Design review of a nanobody against a polymerase nucleotidyl transferase domain

The target is a polymerase nucleotidyl transferase domain-containing protein from unclassified Deltaproteobacteria, possibly one domain of it: MAPTKIRKIVEKFKVGLRKAGFPPVRVYLFGSHARNEARRDSDIDICLVSREFKRHKERYRSEAVYIAFRTDPSIQLVLADPEEFKSNRLSPLFSRIRKEAIAA

The starting binder is a 125-residue nanobody (VHH): EVQLVESGGGLVEAGGSLRLSCVASGLTSSIAVMAWFRQVPGQEREFVSHIRSSNGSTYYADSVKGRFTISRDNAKNAMYLQMNELKPDDTAVYYCAALVDIEIPGTYSISRLFWGQGTQVTVSS

Predicted structure:
Amino acid sequence: MAPTKIRKIVEKFKVGLRKAGFPPVRVYLFGSHARNEARRDSDIDICLVSREFKRHKERYRSEAVYIAFRTDPSIQLVLADPEEFKSNRLSPLFSRIRKEAIAA
Amino acid sequence: EVQLVESGGGLVEAGGSLRLSCVASGLTSSIAVMAWFRQVPGQEREFVSHIRSSNGSTYYADSVKGRFTISRDNAKNAMYLQMNELKPDDTAVYYCAALVDIEIPGTYSISRLFWGQGTQVTVSS
């Protein structure tokens, strides 16, 4: 369970995405905050998953990264489509995310 | 490795002006945002201003609007902060920050925030 402060930051970020016209996305918190191992200077690692990221992914990433920066500069983003998110072929990152992520 | 070097800080009387510079080096990827933050000892780092690379749009904290102007020279990977009508409350260490998109070939990008070492601005009454 993420601390209240982190949950509020993630909620503000999700609101920012909706206001910017993003398609429905699944939002996952991962990394040290998801493991309850975060320090005060830890990054807030967030994975966004949407079918729409198969096309125009770079445009979505550019906008999402900017919204994250405006929300809290500690946010680090990974964007994936559902096939990438489920695949072990592309990177051990997604296997780790699937194991430790907290739906937000 | 990405390095950010700030310059232009110093001591100035209230009402005066300073121009801060930040030069980025060691880039292997593009910079999405360049920004200024400031910090007073014992307080959290405070946002001041940023400029977005993709469209040049700027954004300012309410406390500095109308007095500070951010600008960028993409050819030099440099960013500037013109600070006018300085007040004692503007006294702080000013940090340059750069948000860099790092592409992982064949799979995904990540964003990473890099920080400079800071430059002291002191505004006397």

Numbering runs sequentially along each chain and follows no antibody scheme. All structures and binding outcomes here are computed, and none is measured.

The site centres on a target helix bearing Arg61, Glu63, Val65, Tyr66, Phe69 and Arg70, followed by a loop at Pro73 and a strand from Ile75 to Ala80. The binder's Val33 and Ala35 (CDR1), Phe37 (framework) and His50 (CDR2) gather around Phe69, while its Arg52 forms a salt bridge with Glu63. In CDR3, Leu99 and Ser111 meet the target's Val65, Ser109 meets Arg61, and Tyr108 reaches Leu93 and Phe94. Each step modifies the current lead, initially the starting binder, and is compared with it.

Step 1. With glycine 106 to isoleucine and serine 111 to isoleucine, predicted engagement of the target wanes. Binder position 106 exchanges a faint touch on the target's Leu90 for one on Lys57. Ile111 keeps the contact with Val65, adds Leu77 and makes a backbone hydrogen bond to Gln76, while the binder's Thr107 settles against Glu84. These apparent gains do not explain the decline, and the starting binder remains the lead.

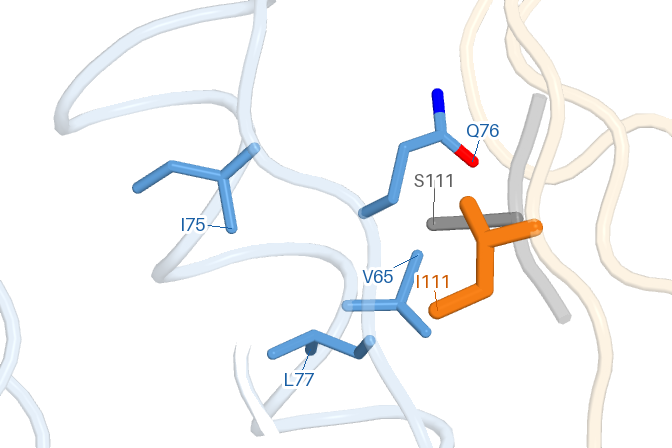
Serine 111 to isoleucine near Val65, Ile75, Gln76 and Leu77, with the old side chain in gray, the new one in orange and target residues in blue. The close-ups each come from a single predicted structure, whose polar contacts are dashed; the description keeps to bonds found in a majority of the models.

Step 2. Carrying valine 33 to methionine, glutamate 103 to aspartate and arginine 112 to serine, the binder is predicted to bind far worse than the current lead. It can no longer be placed reliably on the target. In the lead, Val33 rests against the target's Tyr66 and Phe69, Glu103 lies near the like-charged Glu58, and Arg112 grazes Gln76. A longer methionine might crowd the aromatic pair, but the three substitutions cannot be separated, and all are dropped.

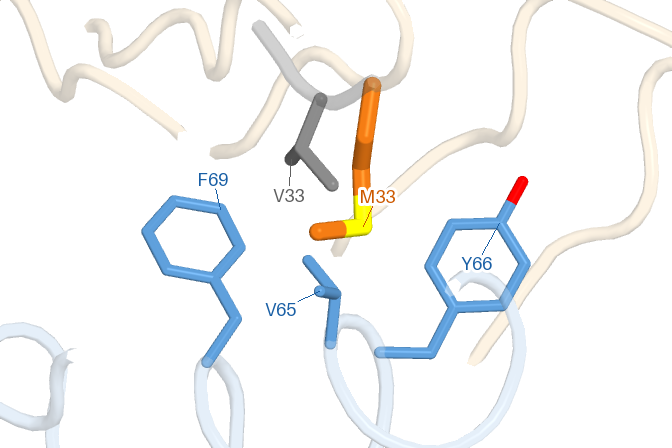
Valine 33 to methionine, with the target's Val65, Tyr66 and Phe69.

Step 3. Under glycine 106 to leucine and isoleucine 110 to phenylalanine, predicted binding is essentially unaffected. Leu106 finds no lasting partner, where glycine brushed the target's Leu90. Phe110 skims Gln76 and Leu77 of the target strand, much as isoleucine skimmed Leu77 and Val78. The extra hydrophobic bulk seems to go unburied, and neither substitution is kept.

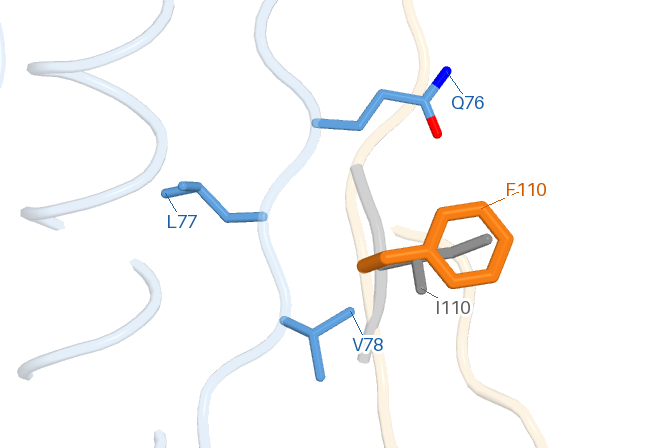
Isoleucine 110 to phenylalanine, with the target's Gln76, Leu77 and Val78.

Step 4. The interaction made by the tyrosine 108 to glycine variant is predicted to keep roughly the strength of the current lead. The binder's ring lay against the target's Leu93 and Phe94, and glycine makes no persistent contact. That packing apparently contributes little in the starting design, though removing it brings no benefit, so tyrosine stays.

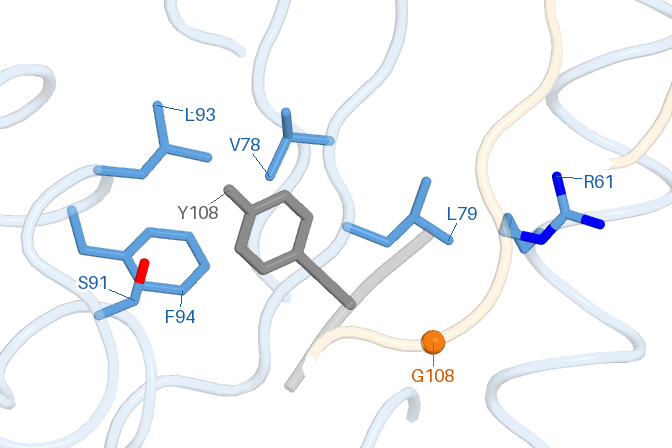
Tyrosine 108 to glycine, with target residues including Val78, Leu93 and Phe94.

Step 5. With alanine 32 to valine, modelled engagement persists almost unchanged. This CDR1 position goes from having no regular partner to grazing the target's Val65, and the binder's Ser111 gains a hydrogen bond to the backbone of Leu77. Such a glancing contact probably buries too little surface to matter, and the lead is unchanged.

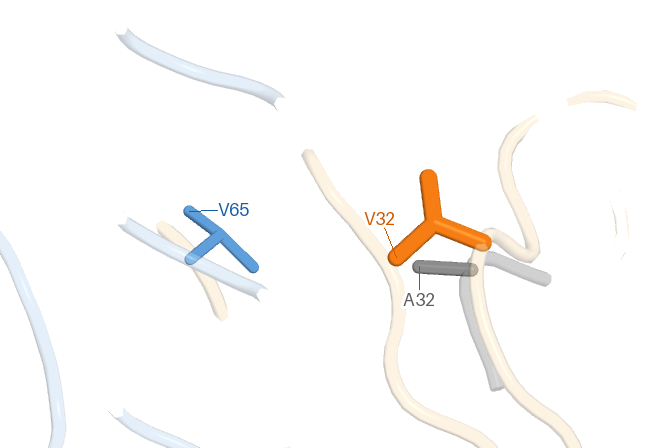
Alanine 32 to valine, with the target's Val65.

Step 6. Carrying tyrosine 59 to isoleucine, leucine 99 to isoleucine and tyrosine 108 to histidine, the binder is expected to bind worse than the current lead. Ile59 in CDR2 sits more closely against the target's Arg70. However, Ile99 holds Phe69 while losing Val65, and His108 holds Phe94 while losing Leu93. Since removing the ring at 108 was tolerated, thinner cover of the helix by position 99 is a plausible but unisolated cause. The set is discarded.

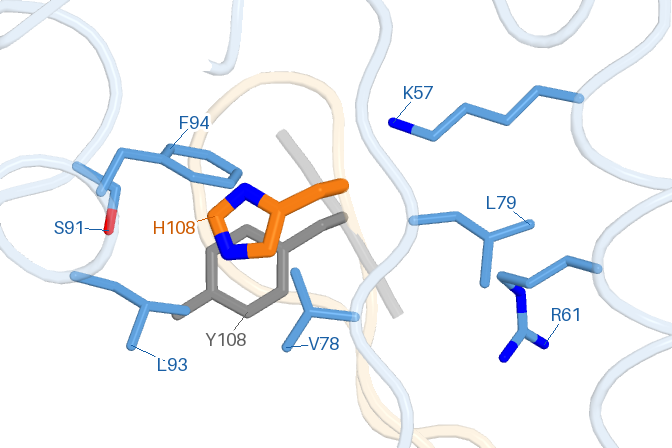
Tyrosine 108 to histidine, with target residues including Val78, Leu93 and Phe94.

Step 7. Under alanine 35 to methionine, tyrosine 108 to histidine and serine 109 to glutamate, predicted binding is far worse. No dependable binding pose emerges. In the lead, the small Ala35 and Ser109 lie against the target's Phe69 and Arg61, and Tyr108 covers Leu93 and Phe94. Glutamate might seem a natural partner for Arg61, but it or the methionine may be too long for the space. The cause is unresolved, and none is kept.

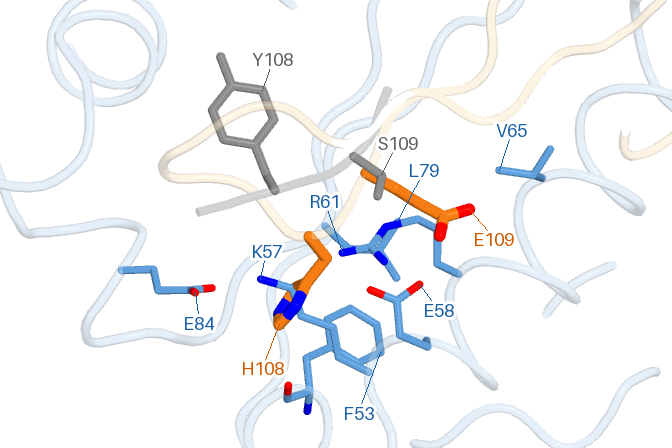
Tyrosine 108 to histidine and serine 109 to glutamate, laid onto the earlier design's pose, with target residues including Lys57, Glu58, Arg61 and Glu84.

Step 8. The serine 111 to threonine variant makes an interaction of about the same computed strength as the current lead. Both side chains touch the target's Val65, and the binder's Ser109 gains a backbone hydrogen bond to Arg61. Threonine retains a hydroxyl and adds only a methyl group, which appears to fit without helping. Serine stays.

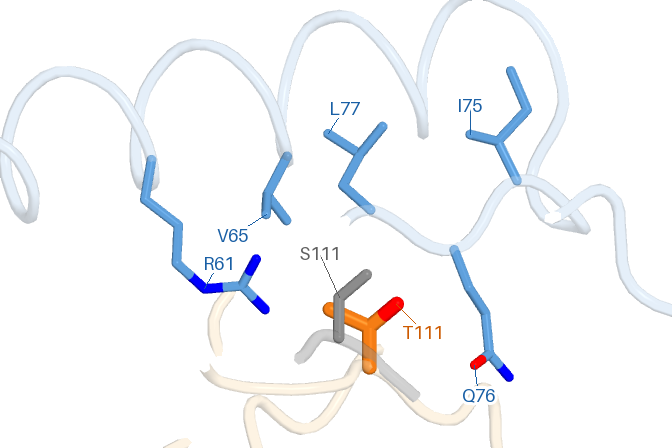
Serine 111 to threonine, with the target's Arg61, Val65, Ile75, Gln76 and Leu77.

Step 9. With aspartate 101 to leucine, predicted engagement intensifies. The aspartate only grazed the target's Val65, whereas leucine lies against Arg61, presumably along its hydrocarbon stem. The binder's Glu103 now forms a salt bridge with Arg61, and Ser109 meets Leu79 through both packing and a backbone-to-backbone hydrogen bond. Replacing a charge with a nonpolar side chain seems to seat CDR3 against helix and strand together. This variant becomes the current lead.

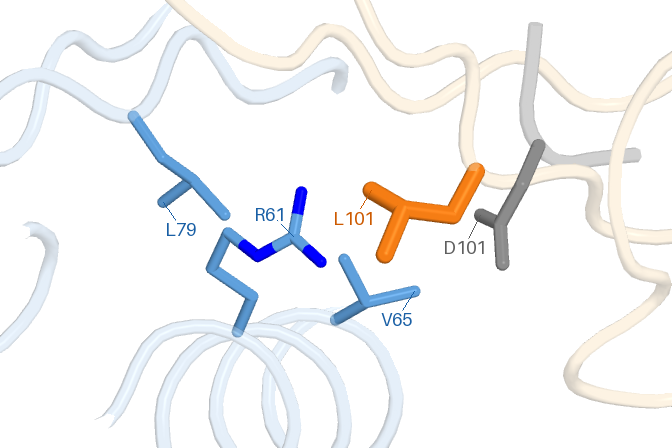
Aspartate 101 to leucine, with the target's Arg61, Val65 and Leu79.

Step 10. Carrying alanine 32 to valine and threonine 107 to glycine, the binder is predicted to bind better than the current lead. Position 32 shifts its light touch from the target's Val65 to Ser62 and Tyr66. Position 107 gives up packing against Leu90 and makes a backbone hydrogen bond to Arg61. The binder's Leu101 also reaches Ser62, and Glu103 moves its salt bridge from Arg61 to Lys57. Glycine may let the loop settle closer; valine alone was neutral earlier, but on a different lead, so the credit is uncertain. Both are carried forward.

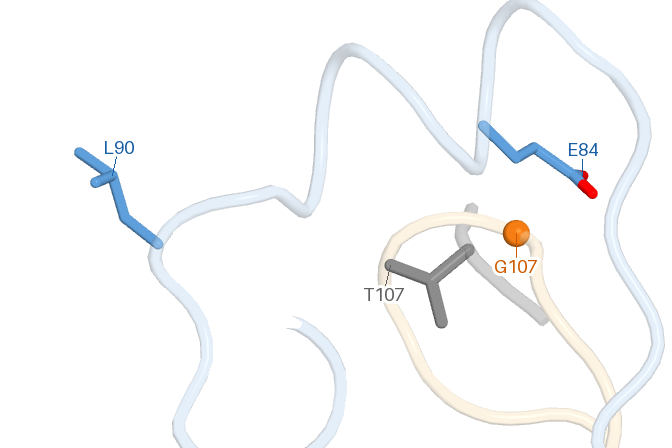
Threonine 107 to glycine, with the target's Glu84 and Leu90.

Step 11. Under glycine 106 to leucine and isoleucine 110 to valine, modelled binding is about the same. Val110 preserves the packing that isoleucine makes in this lead with the target's Val78. Leu106 loses glycine's backbone hydrogen bond to Asn88, and the bond from the binder's Gly107 to Arg61 also disappears. Neither bond therefore looks indispensable. The lead stands.

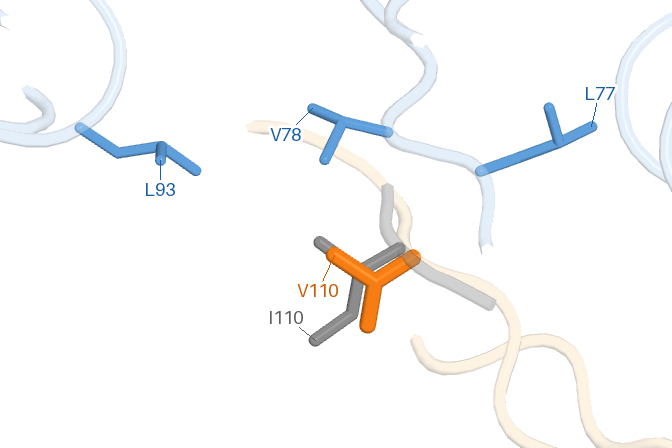
Isoleucine 110 to valine, with the target's Leu77, Val78 and Leu93.

Step 12. With serine 109 to leucine and serine 111 to isoleucine, the predicted interaction loses a great deal of strength against the current lead. Ser109 hydrogen-bonded to the target's Arg61 and paired backbones with Leu79, while Ser111 bound the backbone of Leu77 through both main chain and hydroxyl. Now Leu109 pairs with Leu77 and Ile111 bonds to Gln76, so CDR3 has slipped along the strand.

New contacts appear, including the binder's Tyr108 with Phe30, Leu101 with Val65 and a Glu103 salt bridge to Arg61, but Phe37 leaves Pro73, Leu99 leaves Val65 and Leu101 leaves Ser62. Extra nonpolar contact evidently does not repay the lost hydroxyls and shifted pairing. Both serines stay.

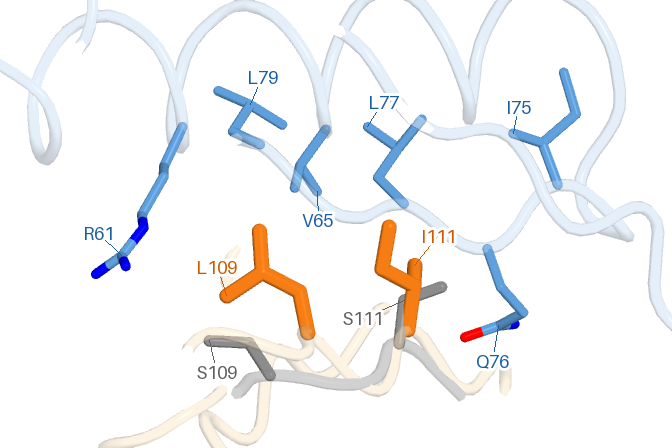
Serine 109 to leucine and serine 111 to isoleucine, with the old binder laid onto the new pose, near the target's Arg61, Val65, Gln76, Leu77 and Leu79.

Step 13. With arginine 52 to isoleucine and serine 111 to isoleucine, predicted engagement wanes sharply. The complex has no trustworthy arrangement. In the lead, Arg52 bridges to the target's Glu63 and leans on Tyr66, while Ser111 anchors to Leu77; isoleucine can supply neither the charge nor the hydroxyl. Ile111 has now appeared in three weaker variants, which makes it suspect, although always in company. The pair is dropped.

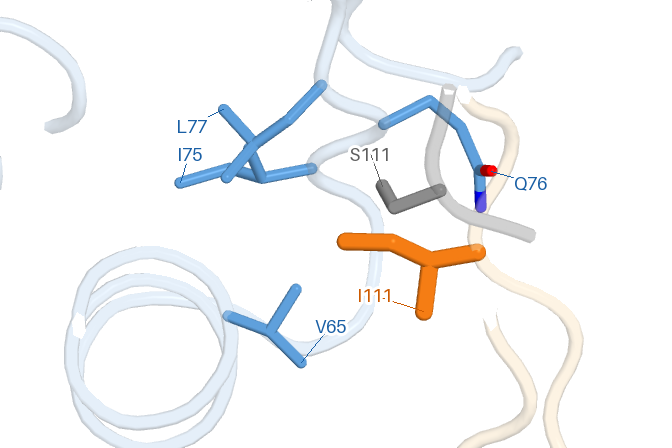
Serine 111 to isoleucine, with the target's Val65, Ile75, Gln76 and Leu77.

Step 14. Carrying serine 53 to valine, isoleucine 104 to leucine and serine 111 to asparagine, the binder is expected to bind better than the current lead. Positions 53 and 104 have no sustained target contact before or after. Asn111 gives up serine's main-chain pairing, but its side chain hydrogen-bonds to the target backbone at both Ile75 and Leu77, and it nestles against Val65, Gln76 and Leu77. The binder's Phe37 loses Pro73. An amide suits exposed backbone groups on a strand and is the likeliest contributor, though it is not tested alone. All three enter the current lead.

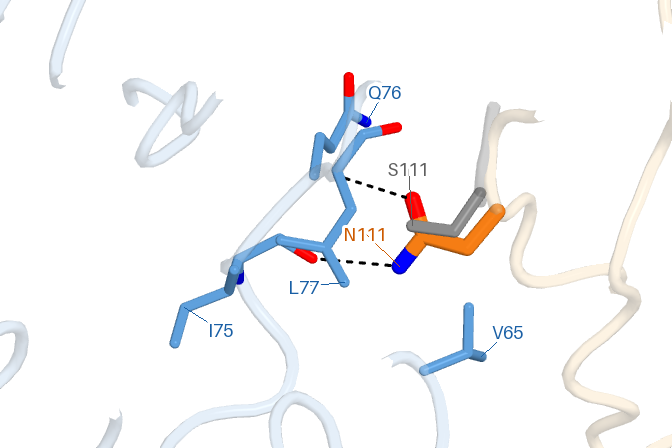
Serine 111 to asparagine, with the target's Val65, Ile75, Gln76 and Leu77.

Step 15. Under glycine 107 to phenylalanine, predicted binding is worse. The backbone hydrogen bond to the target's Arg61 is lost, and the ring only brushes Glu84, although the binder's Phe37 regains Pro73. A bulky side chain may disturb a loop shape that glycine permits while burying little in return. Glycine stays.

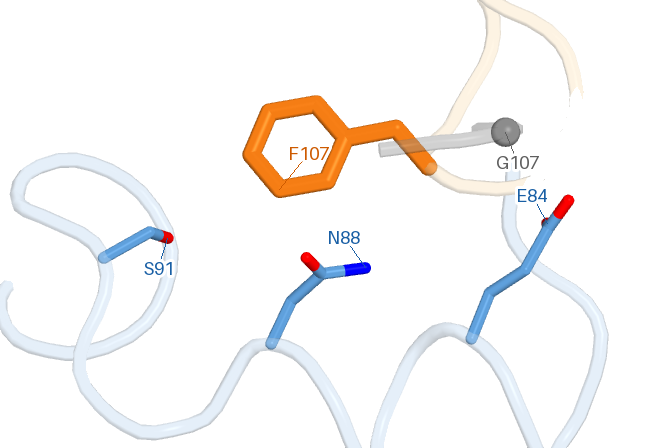
Glycine 107 to phenylalanine, with the target's Glu84, Asn88 and Ser91.

Step 16. With valine 33 to leucine and glycine 107 to aspartate, the computed interaction loses strength against the current lead. Leu33 keeps the contacts with the target's Tyr66 and Phe69. Asp107 retains the bond to Arg61 and adds a salt bridge to Lys57, but presses against the like-charged Glu84. The binder's Gly106 loses its bond to Asn88, while Phe37 gains Pro73 and Leu113 gains Phe69. Repulsion or loop strain may outweigh the gains, though Leu33 could share the blame. Neither is kept.

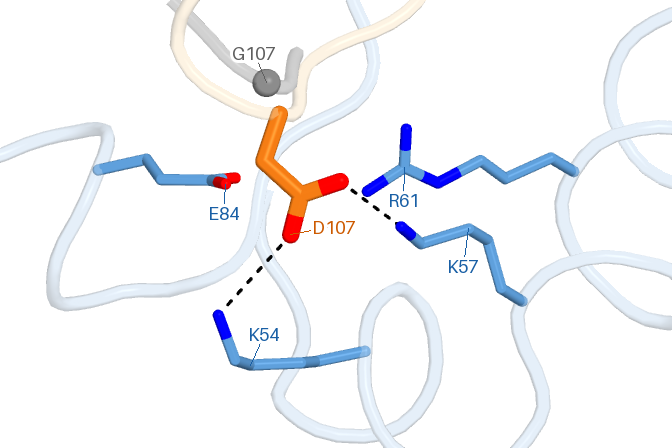
Glycine 107 to aspartate, with the target's Lys54, Lys57, Arg61 and Glu84.

Step 17. With arginine 52 to asparagine, predicted engagement persists at about the same level. The salt bridge to the target's Glu63 disappears, while contact with Tyr66 remains. The bridge thus seems dispensable, perhaps because water competes for both charges, and its loss alone is unlikely to explain step 13. Arginine stays.

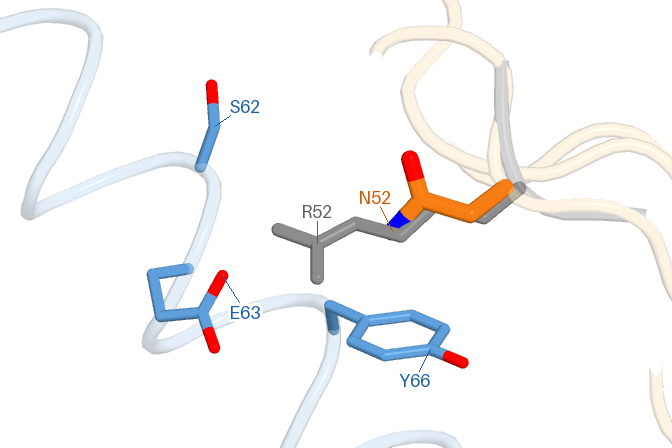
Arginine 52 to asparagine, with the target's Ser62, Glu63 and Tyr66.

Step 18. Carrying arginine 52 to lysine, the binder is predicted to bind much like the current lead. Lysine reproduces both the salt bridge to the target's Glu63 and the contact with Tyr66. That contact is common to all three tolerated residues here and may matter more than charge. The lead is unchanged.

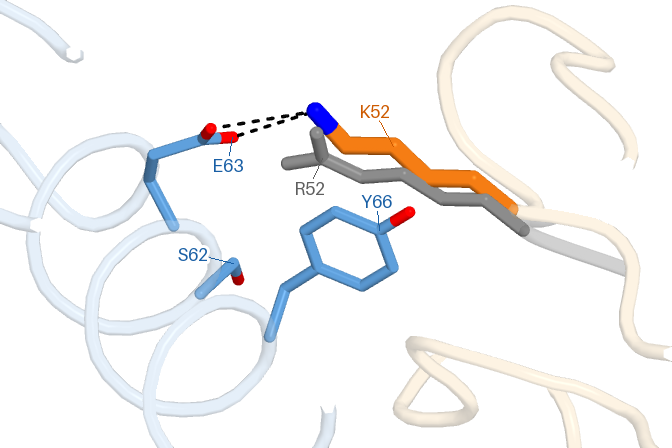
Arginine 52 to lysine, with the target's Ser62, Glu63 and Tyr66.

Step 19. Under isoleucine 110 to proline, predicted binding is far worse. Packing against the target's Val78 gives way to faint touches on Arg61, Gln76 and Leu77. The binder's Gly106 and Gly107 lose their hydrogen bonds, and Glu103 leaves Lys57 for the like-charged Glu58. New contacts from Phe37 to Pro73 and His50 to Arg70 do not compensate. Proline lacks a backbone NH and restricts the chain, so it probably distorts the stretch running along the target strand. It is rejected.

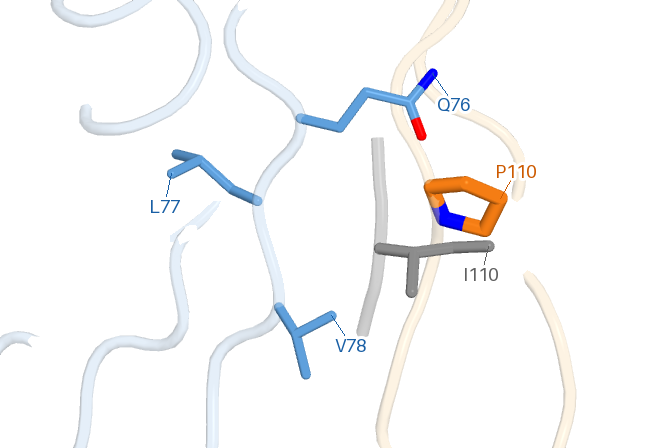
Isoleucine 110 to proline, with the target's Gln76, Leu77 and Val78.

The best design overall comes from step 14 and carries Val32, Val53, Leu101, Leu104, Gly107 and Asn111. It is predicted to bind far better than the start, with a confidently modelled interface. Its sequence is: EVQLVESGGGLVEAGGSLRLSCVASGLTSSIVVMAWFRQVPGQEREFVSHIRVSNGSTYYADSVKGRFTISRDNAKNAMYLQMNELKPDDTAVYYCAALVLIELPGGYSINRLFWGQGTQVTVSS

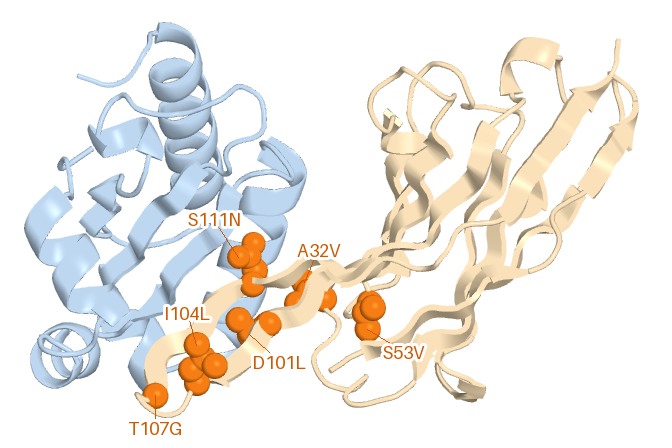
The whole final complex, with the target in pale blue, the binder in pale orange and side chains that differ from the start as orange spheres.

For this target, the predictions favor a binder that covers the helix and follows the neighbouring strand. On the helix, binder Val33, Phe37, His50 and Leu99 supply nonpolar and aromatic cover for the target's Val65, Tyr66 and Phe69, with His50 also hydrogen-bonding to Tyr66. Position 52 accepts arginine, lysine or asparagine. The clearest single gain is leucine in place of aspartate at 101, against the target's Arg61.

Along the strand, the predictions favor compact polar side chains on either side of a nonpolar one: serine at binder position 109 by the target's Arg61 and Leu79, isoleucine or valine at 110 against Val78, and asparagine at 111 bonding to Ile75 and Leu77. Glycine is preferred at 107. The binder's Tyr108 finishes against Val78, Ala80, Asn88, Leu93 and Phe94, although its ring was dispensable in the starting design.

The predictions argue most directly against proline at binder position 110 and phenylalanine at 107. With less certainty, because they come only in combinations, they also disfavor aspartate at 107, larger residues at 33 and 35, and bulky hydrophobic residues at 109 and 111, where hydrogen bonding appears to count for more than added surface.